# Side-chain changes in a minibinder for a MazG domain protein

The starting design is a 63-residue minibinder, two helices joined by a loop, laid against a mostly helical surface. Its target is a Bacteroidota protein containing a putative catalytic core domain of the NTP pyrophosphohydrolase MazG.

Target sequence: MKKKRTYQEDVEKLFKAIDISIESYKTYPPKDWTQDIVKMVTSNLEKDKLSIINAEPKFRTLASLKYDIEAVFTYFQEATGETVEYFWKKIDEAGLDFKRENKLEKILDRGKIRGRIEYEYVTDMIIVAEQVGMTSKEETKRLSDMLGNYEARKRK

Starting design: LRELRLILYRRMQIGLQKVVDNYLSSQRNGGEMSEEEARAMLREVIDRYEANVAVDSAEEAQQ

A model of the two together, with the target as the first chain:
Amino acid sequence: MKKKRTYQEDVEKLFKAIDISIESYKTYPPKDWTQDIVKMVTSNLEKDKLSIINAEPKFRTLASLKYDIEAVFTYFQEATGETVEYFWKKIDEAGLDFKRENKLEKILDRGKIRGRIEYEYVTDMIIVAEQVGMTSKEETKRLSDMLGNYEARKRK
Amino acid sequence: LRELRLILYRRMQIGLQKVVDNYLSSQRNGGEMSEEEARAMLREVIDRYEANVAVDSAEEAQQ
């Protein structure tokens, strides 16, 4: 049974994840990102660390930190590619307990793609998910059918 | 290109929500965050987003 988390423990884990994210962007720059974009994004992540360190004590709460965590992980939860695969590999190697959200399982359980964001996510993930064993062939077929159903609904 | 803009926008949304929730929590608990302080923090989040978009737009123009 896991013990209750503390603010300081989560800050330490988040800082390691930020460092991994910076390394990921520098090592495998996302497609079409220029060096200036990589510098912008990594510089912003370094500033985020300083902002957390310098936070007024009144804002040092787990609830507030949840937003910082979400901001760091948004790209890695929603995108695909070498940057993202490297990131999650390094997260696992560091023993951090952040989890890649299983958005495909949620979509499969619901049986329906709800909007454009989910449609683009499934389109991006469907091949890679099967290749790495996140989905069975049957689940991949169900996702493919859901993509087609979404497209048909939008034509109406 | 468009993926980057969506990521920057989502990061801005998360930052704005953080400031709003901190302000509301402060008000409920007799806290120390003033409206002026909250406004300044919101402006800072928006300014960072706009600066980031400007970098992205300048890089596109050089393509």
């Amino acid at each position: 049974m896991k013990k209750k988390r503390t603010y300081q423990e989560d800050v330490e884990k988040l800082f390691k994840a930020i460092d991994i994210s910076i390394e990921s962007y520098k090592t495998y720059p996302p497609k079409d990102w220029t060096q200036d974009i990589v510098k912008m994004v990594t510089s912003n992540l370094e500033k985020d660390k300083l902002s957390i360190i310098n936070a007024e004590p009144k804002f040092r709460t787990l609830a507030s930190l949840k937003y910082d965590i979400e901001a760091v992980f948004t790209y890695f939860q929603e995108a695909t590619g070498e940057t993202v695969e490297y990131f999650w590999k390094k997260i696992d190697e560091a023993g951090l307990d952040f989890k890649r959200e299983n958005k495909l399982e949620k979509i499969l359980d619901r049986g329906k793609i709800r909007g454009r964001i989910e449609y683009e996510y499934v389109t991006d993930m469907i091949i890679v998910a099967e290749q790495v064993g996140m989905t069975s062939k049957e689940e991949t077929k169900r996702l493919s059918d859901m993509l087609g159903n979404y497209e048909a609904r939008k034509r109406k | 290109l468009r993926e980057l803009r969506l990521i920057l926008y989502r990061r801005m949304q998360i930052g704005l929500q953080k400031v709003v929730d901190n302000y509301l929590s402060s008000q409920r608990n007799g806290g120390e965050m003033s409206e002026e302080e909250a406004r300044a923090m919101l402006r800072e989040v928006i300014d960072r987003y706009e600066a980031n978009v400007a970098v992205d737009s300048a890089e596109e123009a050089q393509q």

On the binder's first helix, L4, I7, L8 and I14 rest against target residues that include W33, M40, Y67 and Y75. Binder R10, R11 and K18 form salt bridges with target E78, D48 and D68, respectively. The loop lies beside target K58 and F59, and the second helix runs back past target N44, M40 and I37.

Every structure and binding outcome here is a computed prediction, not a measurement. Each trial alters the incumbent, the best design so far, and is judged against it.

## Trial 1: V55N

Binder V55, on the second helix, rests against target M40. With V55N, predicted binding appears diminished, and the starting design stays. The variant has no reliable pose, but a polar amide is plausibly a poorer partner for methionine than valine is.

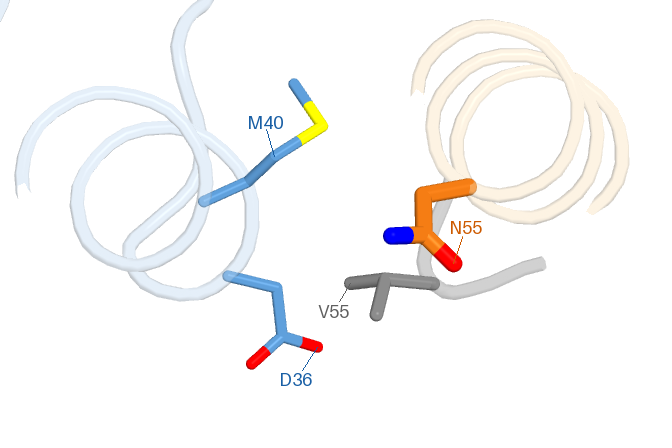
V55N beside target D36 and M40, with the old side chain gray, the new one orange and the target's residues blue. Each close-up shows one of several predicted models, with close polar atoms joined by dashes; the text follows the consensus of the predictions, so the two can differ.

## Trial 2: R48P

Binder R48, also on the second helix, lies against target N44 and pairs with D48. R48P is predicted to be unfavorable for binding and is dropped. Its placement is uncertain. Proline removes the charge and lacks the backbone NH that a helix needs, so the cost may come from disturbing the helix itself.

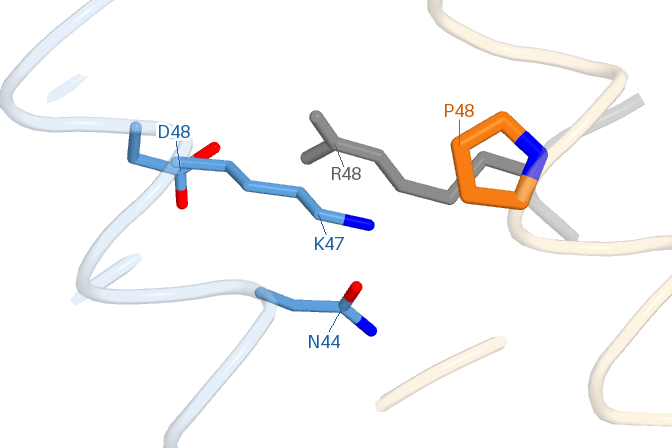
R48P laid onto the incumbent's pose, with target N44, K47 and D48.

## Trial 3: R10N+K18H

On the first helix, binder R10 touches target T74 and pairs with E78, while binder K18 touches target Y67 and pairs with D68. The computed verdict on R10N+K18H is unfavorable, and neither change is kept. No dependable complex emerges. Both replacements are shorter and largely uncharged, which probably sacrifices the salt bridges, though their separate effects are unknown.

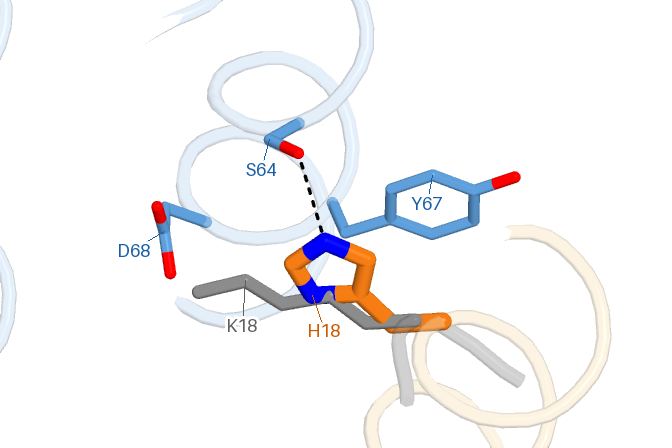
K18H with target S64, Y67 and D68.

## Trial 4: R11V+R48Y

Binder R11 and R48 reach target D48 from different helices, and R11 also hydrogen-bonds to the backbone of target A71. For the R11V+R48Y variant, predicted affinity falls sharply, so the incumbent holds. The new contacts cannot be assigned. Leaving target D48 without either positive partner is a possible cause, but neither change can be blamed alone.

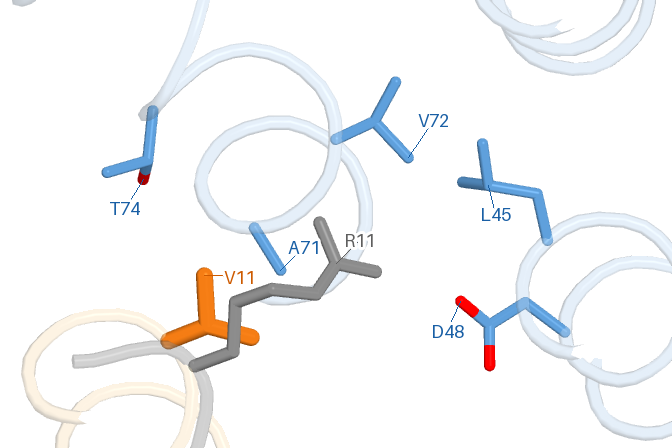
R11V among target L45, D48, A71, V72 and T74.

## Trial 5: R10L

Binder R10, the partner of target T74 and E78, now changes alone. In the presence of R10L, modelled binding appears greatly diminished, and arginine stays. The variant finds no convincing position. Leucine offers hydrocarbon for packing but no charge and less reach, which suggests that the salt bridge to target E78 matters.

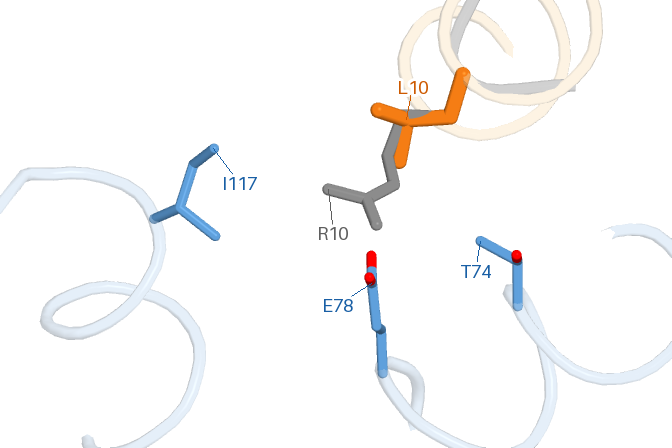
R10L laid onto the incumbent's pose, with target T74, E78 and I117.

## Trial 6: R10H+V55T

Binder R10 meets target T74 and E78, and binder V55 meets target M40. R10H+V55T is predicted to be strongly unfavorable and is set aside. There is no trustworthy pose to inspect. Histidine is a short, mostly neutral substitute for arginine, and threonine brings a hydroxyl to a nonpolar contact. Either could contribute, in line with the earlier trials at these positions.

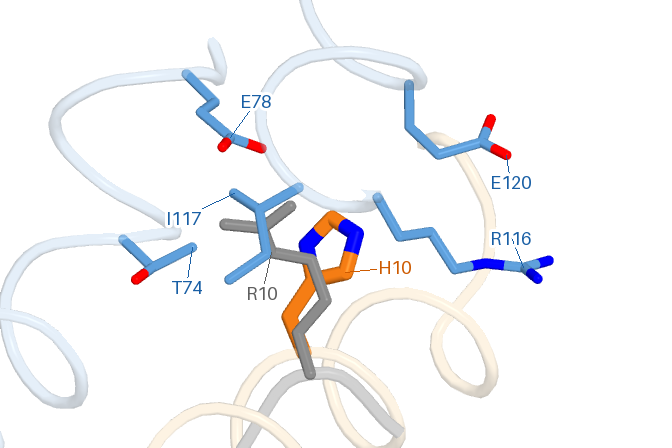
R10H with target T74, E78, R116, I117 and E120.

## Trial 7: N52A

Binder N52, on the second helix, touches target M40 and hydrogen-bonds to N44. Against this target, N52A has essentially no computed effect, so the incumbent keeps asparagine. Alanine still touches target M40 but cannot make the hydrogen bond. That bond apparently adds little, perhaps because water can satisfy the same polar groups.

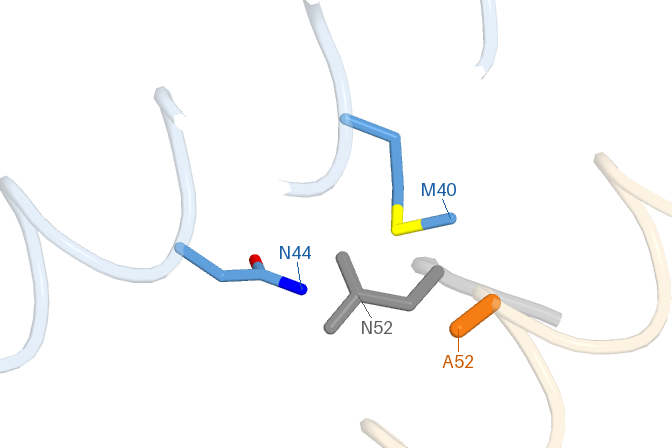
N52A with target M40 and N44.

## Trial 8: N52I

The same binder asparagine, next to target M40 and N44, becomes isoleucine. For N52I, expected affinity falls far below the incumbent's, and the change is discarded. The pose is unresolved. Since alanine gives up the hydrogen bond without penalty, the likelier problem is shape: a bulky side chain branching close to the backbone may not fit here.

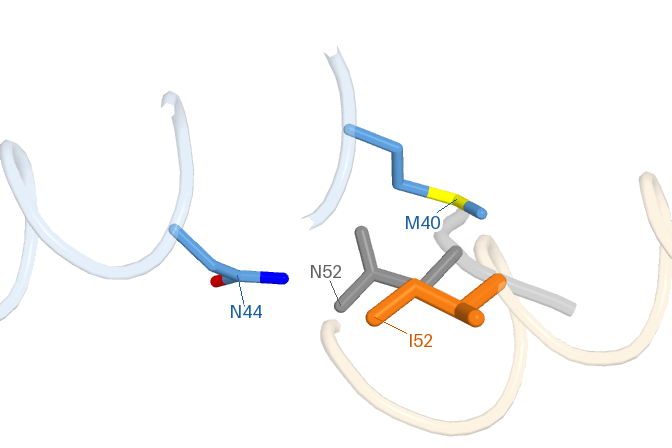
N52I with target M40 and N44.

## Trial 9: K18T

Binder K18 lies along target Y67 and offers its charge to D68. With K18T, predicted binding appears much weaker, so lysine remains. The variant cannot be placed reliably. Threonine is short, neutral and less suited to a helix, and it probably reproduces neither the packing nor the salt bridge of lysine.

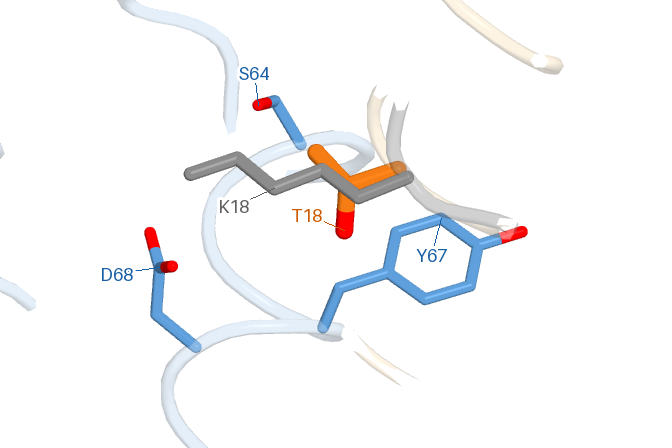
K18T laid onto the incumbent's pose, with target S64, Y67 and D68.

## Trial 10: R11F+E37F

Binder R11 engages target D48 and the A71 backbone, whereas binder E37, on the second helix, has no consistent target contact. R11F+E37F is computed to be highly unfavorable and is not kept. Its contacts are uncertain. Phenylalanine can make neither of arginine's polar interactions, and this echo of trial 4 casts suspicion on losing R11, although neither trial isolates it.

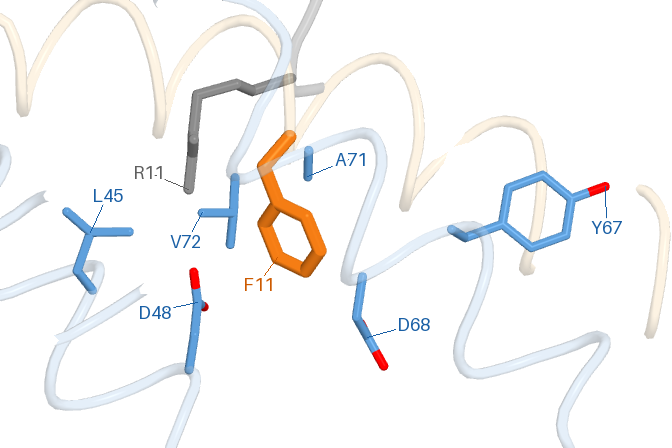
R11F laid onto the incumbent's pose, with target L45, D48, Y67, D68, A71 and V72.

## Trial 11: I7V

Binder I7, on the first helix, sits against target Y75. The prediction for I7V is no appreciable effect, and isoleucine stays. Valine, one carbon smaller, reaches the same tyrosine, so either branched hydrophobic residue seems sufficient.

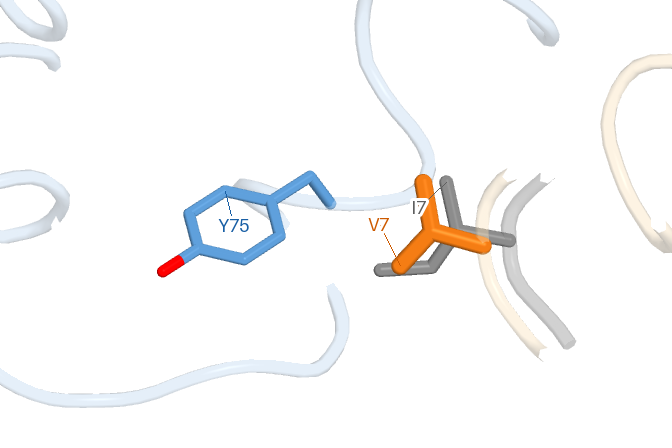
I7V beside target Y75.

## Trial 12: I14V

Binder I14, midway along the first helix, nestles among target Y67, E70 and A71. For I14V, predicted affinity falls, leaving the incumbent in place. No firm pose results. The trimming tolerated at position 7 may here leave a snug space underfilled.

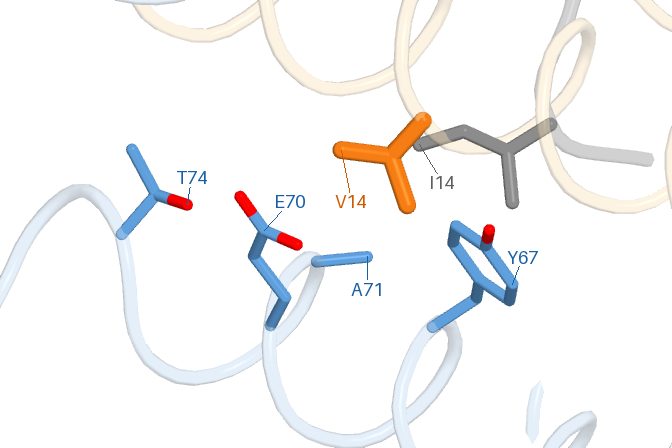
I14V among target Y67, E70, A71 and T74.

## Trial 13: M33V

Binder M33, in the loop, leans on target F59. In the presence of M33V, modelled binding appears enhanced, and this variant becomes the incumbent. Valine touches both target K58 and F59, and binder M41 now reaches F59 too. The compact side chain may let the loop and the neighboring helix settle more closely around the aromatic ring.

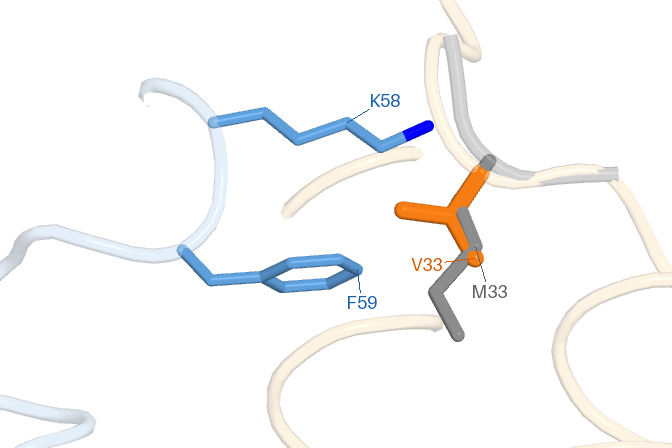
M33V with target K58 and F59, the old binder laid onto the new pose.

## Trial 14: L4Y

In the incumbent, binder L4, early in the first helix, contacts target W33, I37 and M40. L4Y is predicted to be unfavorable and is dropped. Tyrosine keeps target W33 and I37 but loses M40. Binder R48 also stops packing against target N44, and binder E59 loses its hydrogen bond to target T34 and its contact with I37. The larger ring may be nudging the second helix away.

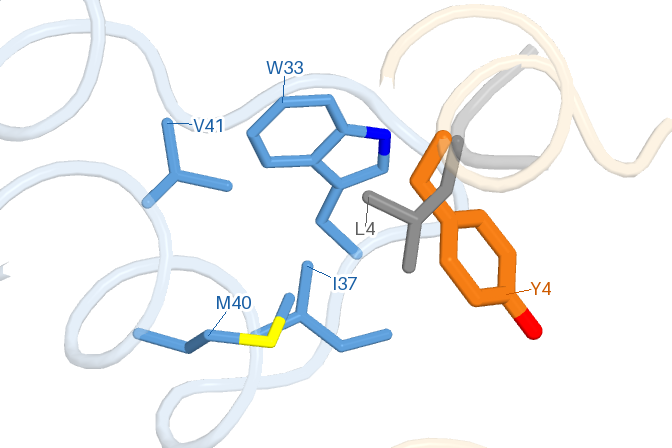
L4Y with target W33, I37, M40 and V41.

## Trial 15: Q17Y

Binder Q17, on the first helix, touches target Y67. For this target, Q17Y comes out about neutral in the prediction and is not carried forward. Tyrosine retains that contact, reaches target R116 and E120, and hydrogen-bonds to E120. The added contacts do not explain the level result.

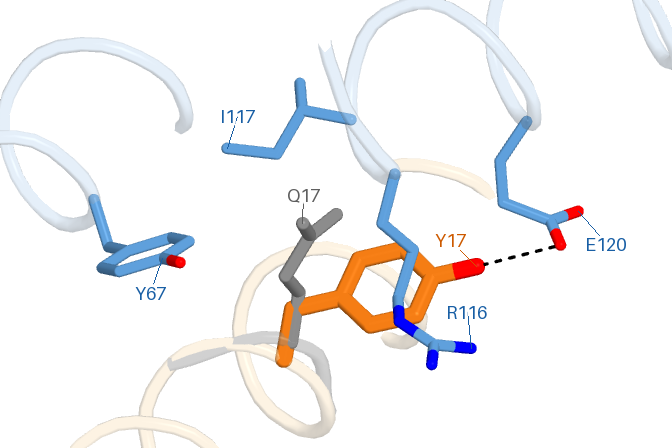
Q17Y with target Y67, R116, I117 and E120.

## Trial 16: L6R+R48Q

Binder L6, on the first helix, touches target M134. Binder R48 pairs with target D48 and lies against N44, hydrogen-bonding to its backbone. For L6R+R48Q, predicted affinity rises, and both changes join M33V in the incumbent.

Binder R6 forms a salt bridge with target D124, hydrogen-bonds to the E78 backbone and lies against I117, E120 and Y121. Binder R2 also engages target E120 and D124, and binder L1 meets target D32. Meanwhile, binder Q48 only grazes target N44, and binder E59 loses its hydrogen bond to target T34. The gains around the acidic patch plausibly outweigh these losses, but neither change is tested alone.

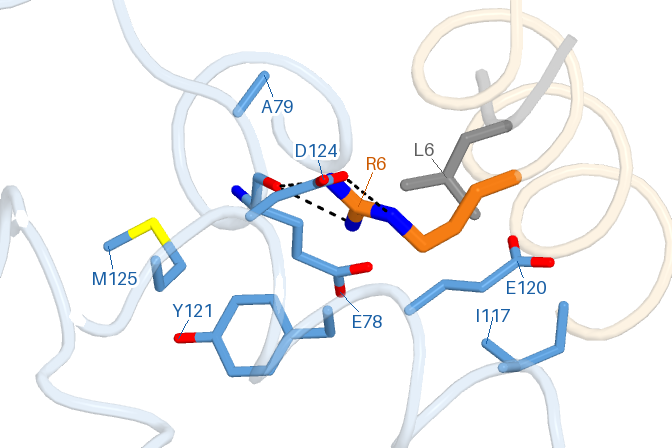
L6R with target E78, A79, I117, E120, Y121, D124 and M125.

## Trial 17: E32Q+E59A

Binder E32, in the loop, touches target K58 and makes a backbone hydrogen bond to it. Binder E59, late in the second helix, contacts target T34, I37 and the similarly charged D36. With E32Q+E59A, computed binding appears enhanced, and both changes enter the incumbent.

Binder Q32 keeps the backbone bond, and binder A59 still touches target T34 and I37. Binder V55 gains target D36, and binder R11 gains target T74. Binder L1 shifts from target D32 to E120, while binder R2 lets go of target E120 and D124. Relief of repulsion near target D36 is a reasonable explanation, although the contribution of E32Q cannot be separated.

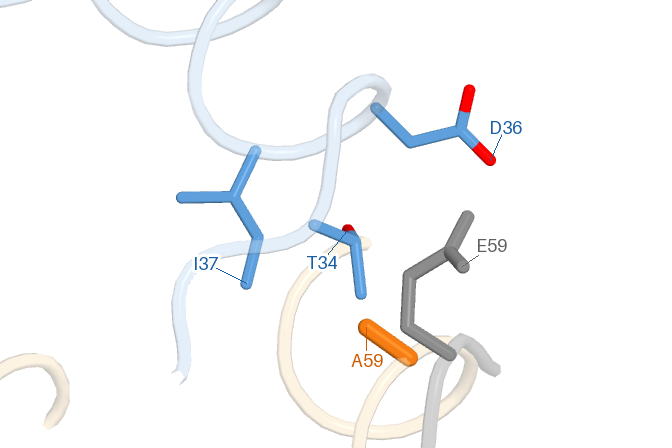
E59A with target T34, D36 and I37.

## Trial 18: E37D+Q63R

Binder E37 now forms a salt bridge with target K58, close to the acidic E56. Binder Q63, the last residue, hydrogen-bonds to the backbone of target D32. E37D+Q63R is predicted to be unfavorable, and the incumbent stands. Binder D37 and R63 make only glancing contact with target K58 and D32, respectively, and binder L1 leaves target E120. Aspartate may be too short for the bridge and arginine ill-suited to the backbone bond, and either could account for the decline.

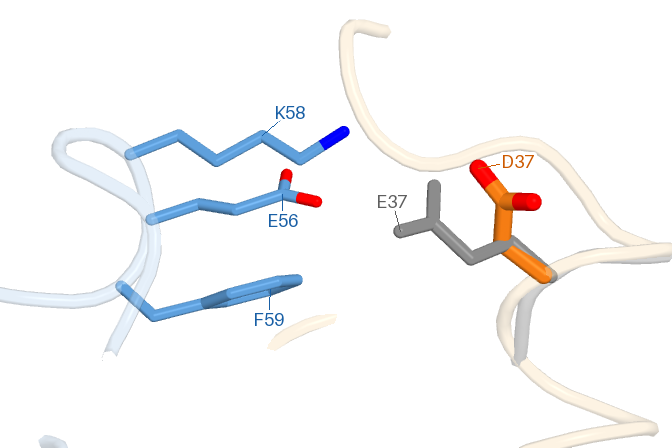
E37D with target E56, K58 and F59.

## Trial 19: E3F+A59W

Binder E3, on the first helix, touches target A79 near the like-charged D124, while binder A59 sits against target T34 and I37. For E3F+A59W, modelled affinity falls, and neither change is kept.

Binder F3 spreads over target Y75, E78 and A79, but binder W59 retains only target T34. Binder R6 loses target Y121 and its bond to the E78 backbone, and binder L1 loses target E120. New contacts from binder R2, L8 and Q48 to target D32, M40 and K47, respectively, apparently do not compensate. One or both rings may displace better interactions nearby.

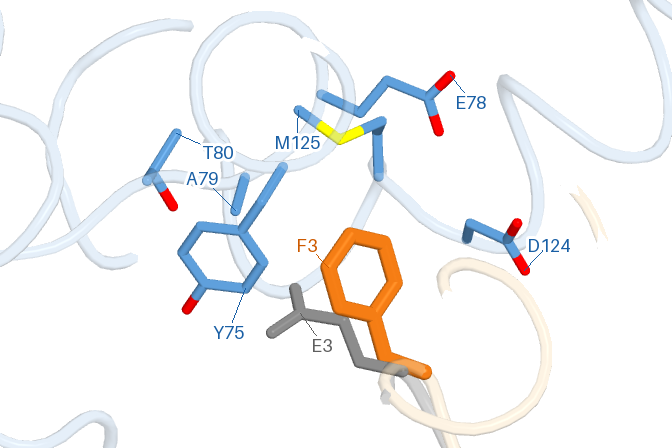
E3F with target Y75, E78, A79, T80, D124 and M125.

## The final design

The best design in the series is the incumbent from trial 17, carrying L6R+E32Q+M33V+R48Q+E59A. Its predicted binding is far better than the starting design's, and its interface is modelled with confidence.

Final sequence: LRELRRILYRRMQIGLQKVVDNYLSSQRNGGQVSEEEARAMLREVIDQYEANVAVDSAAEAQQ

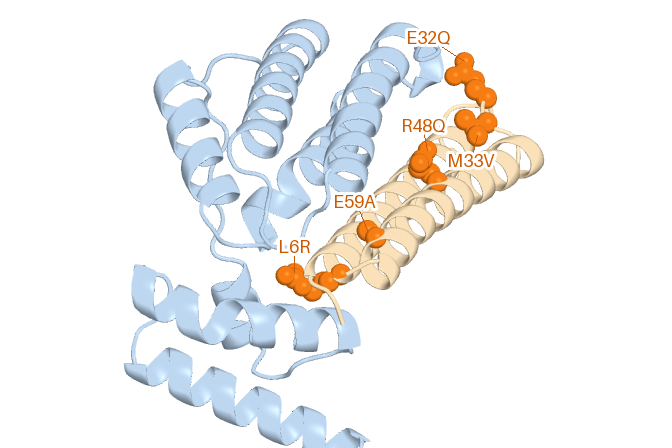
The whole final complex, with the target pale blue, the binder pale orange and the side chains that differ from the start as orange spheres.

## What this target wants from a binder

The predictions favor long, positive side chains along the binder's first helix. The clearest cases are binder R10, which finishes paired with target E70 and E78, and binder K18, paired with target D68. Support for binder R6 near target D124, and for binder R11 at the target's A71 backbone, comes only from combined changes.

They also favor hydrophobic residues of matching size: binder L4 against target W33 and I37, binder I14 against target Y67 and A71, binder V33 against target F59, and binder V55 against target M40. Paired changes support a small, uncharged residue at binder position 59 and glutamine at 32 and 48, and suggest keeping binder E37 and Q63. The binder tolerates valine at 7, tyrosine at 17 and alanine at 52 without predicted gain.

The predictions argue against removing the binder's charges at 10 and 18, shortening I14, or placing tyrosine at 4, proline at 48, isoleucine at 52, asparagine at 55, or large rings at 3 and 59 together. Across this surface, they favor matching charge, reach and size over simply adding contacts.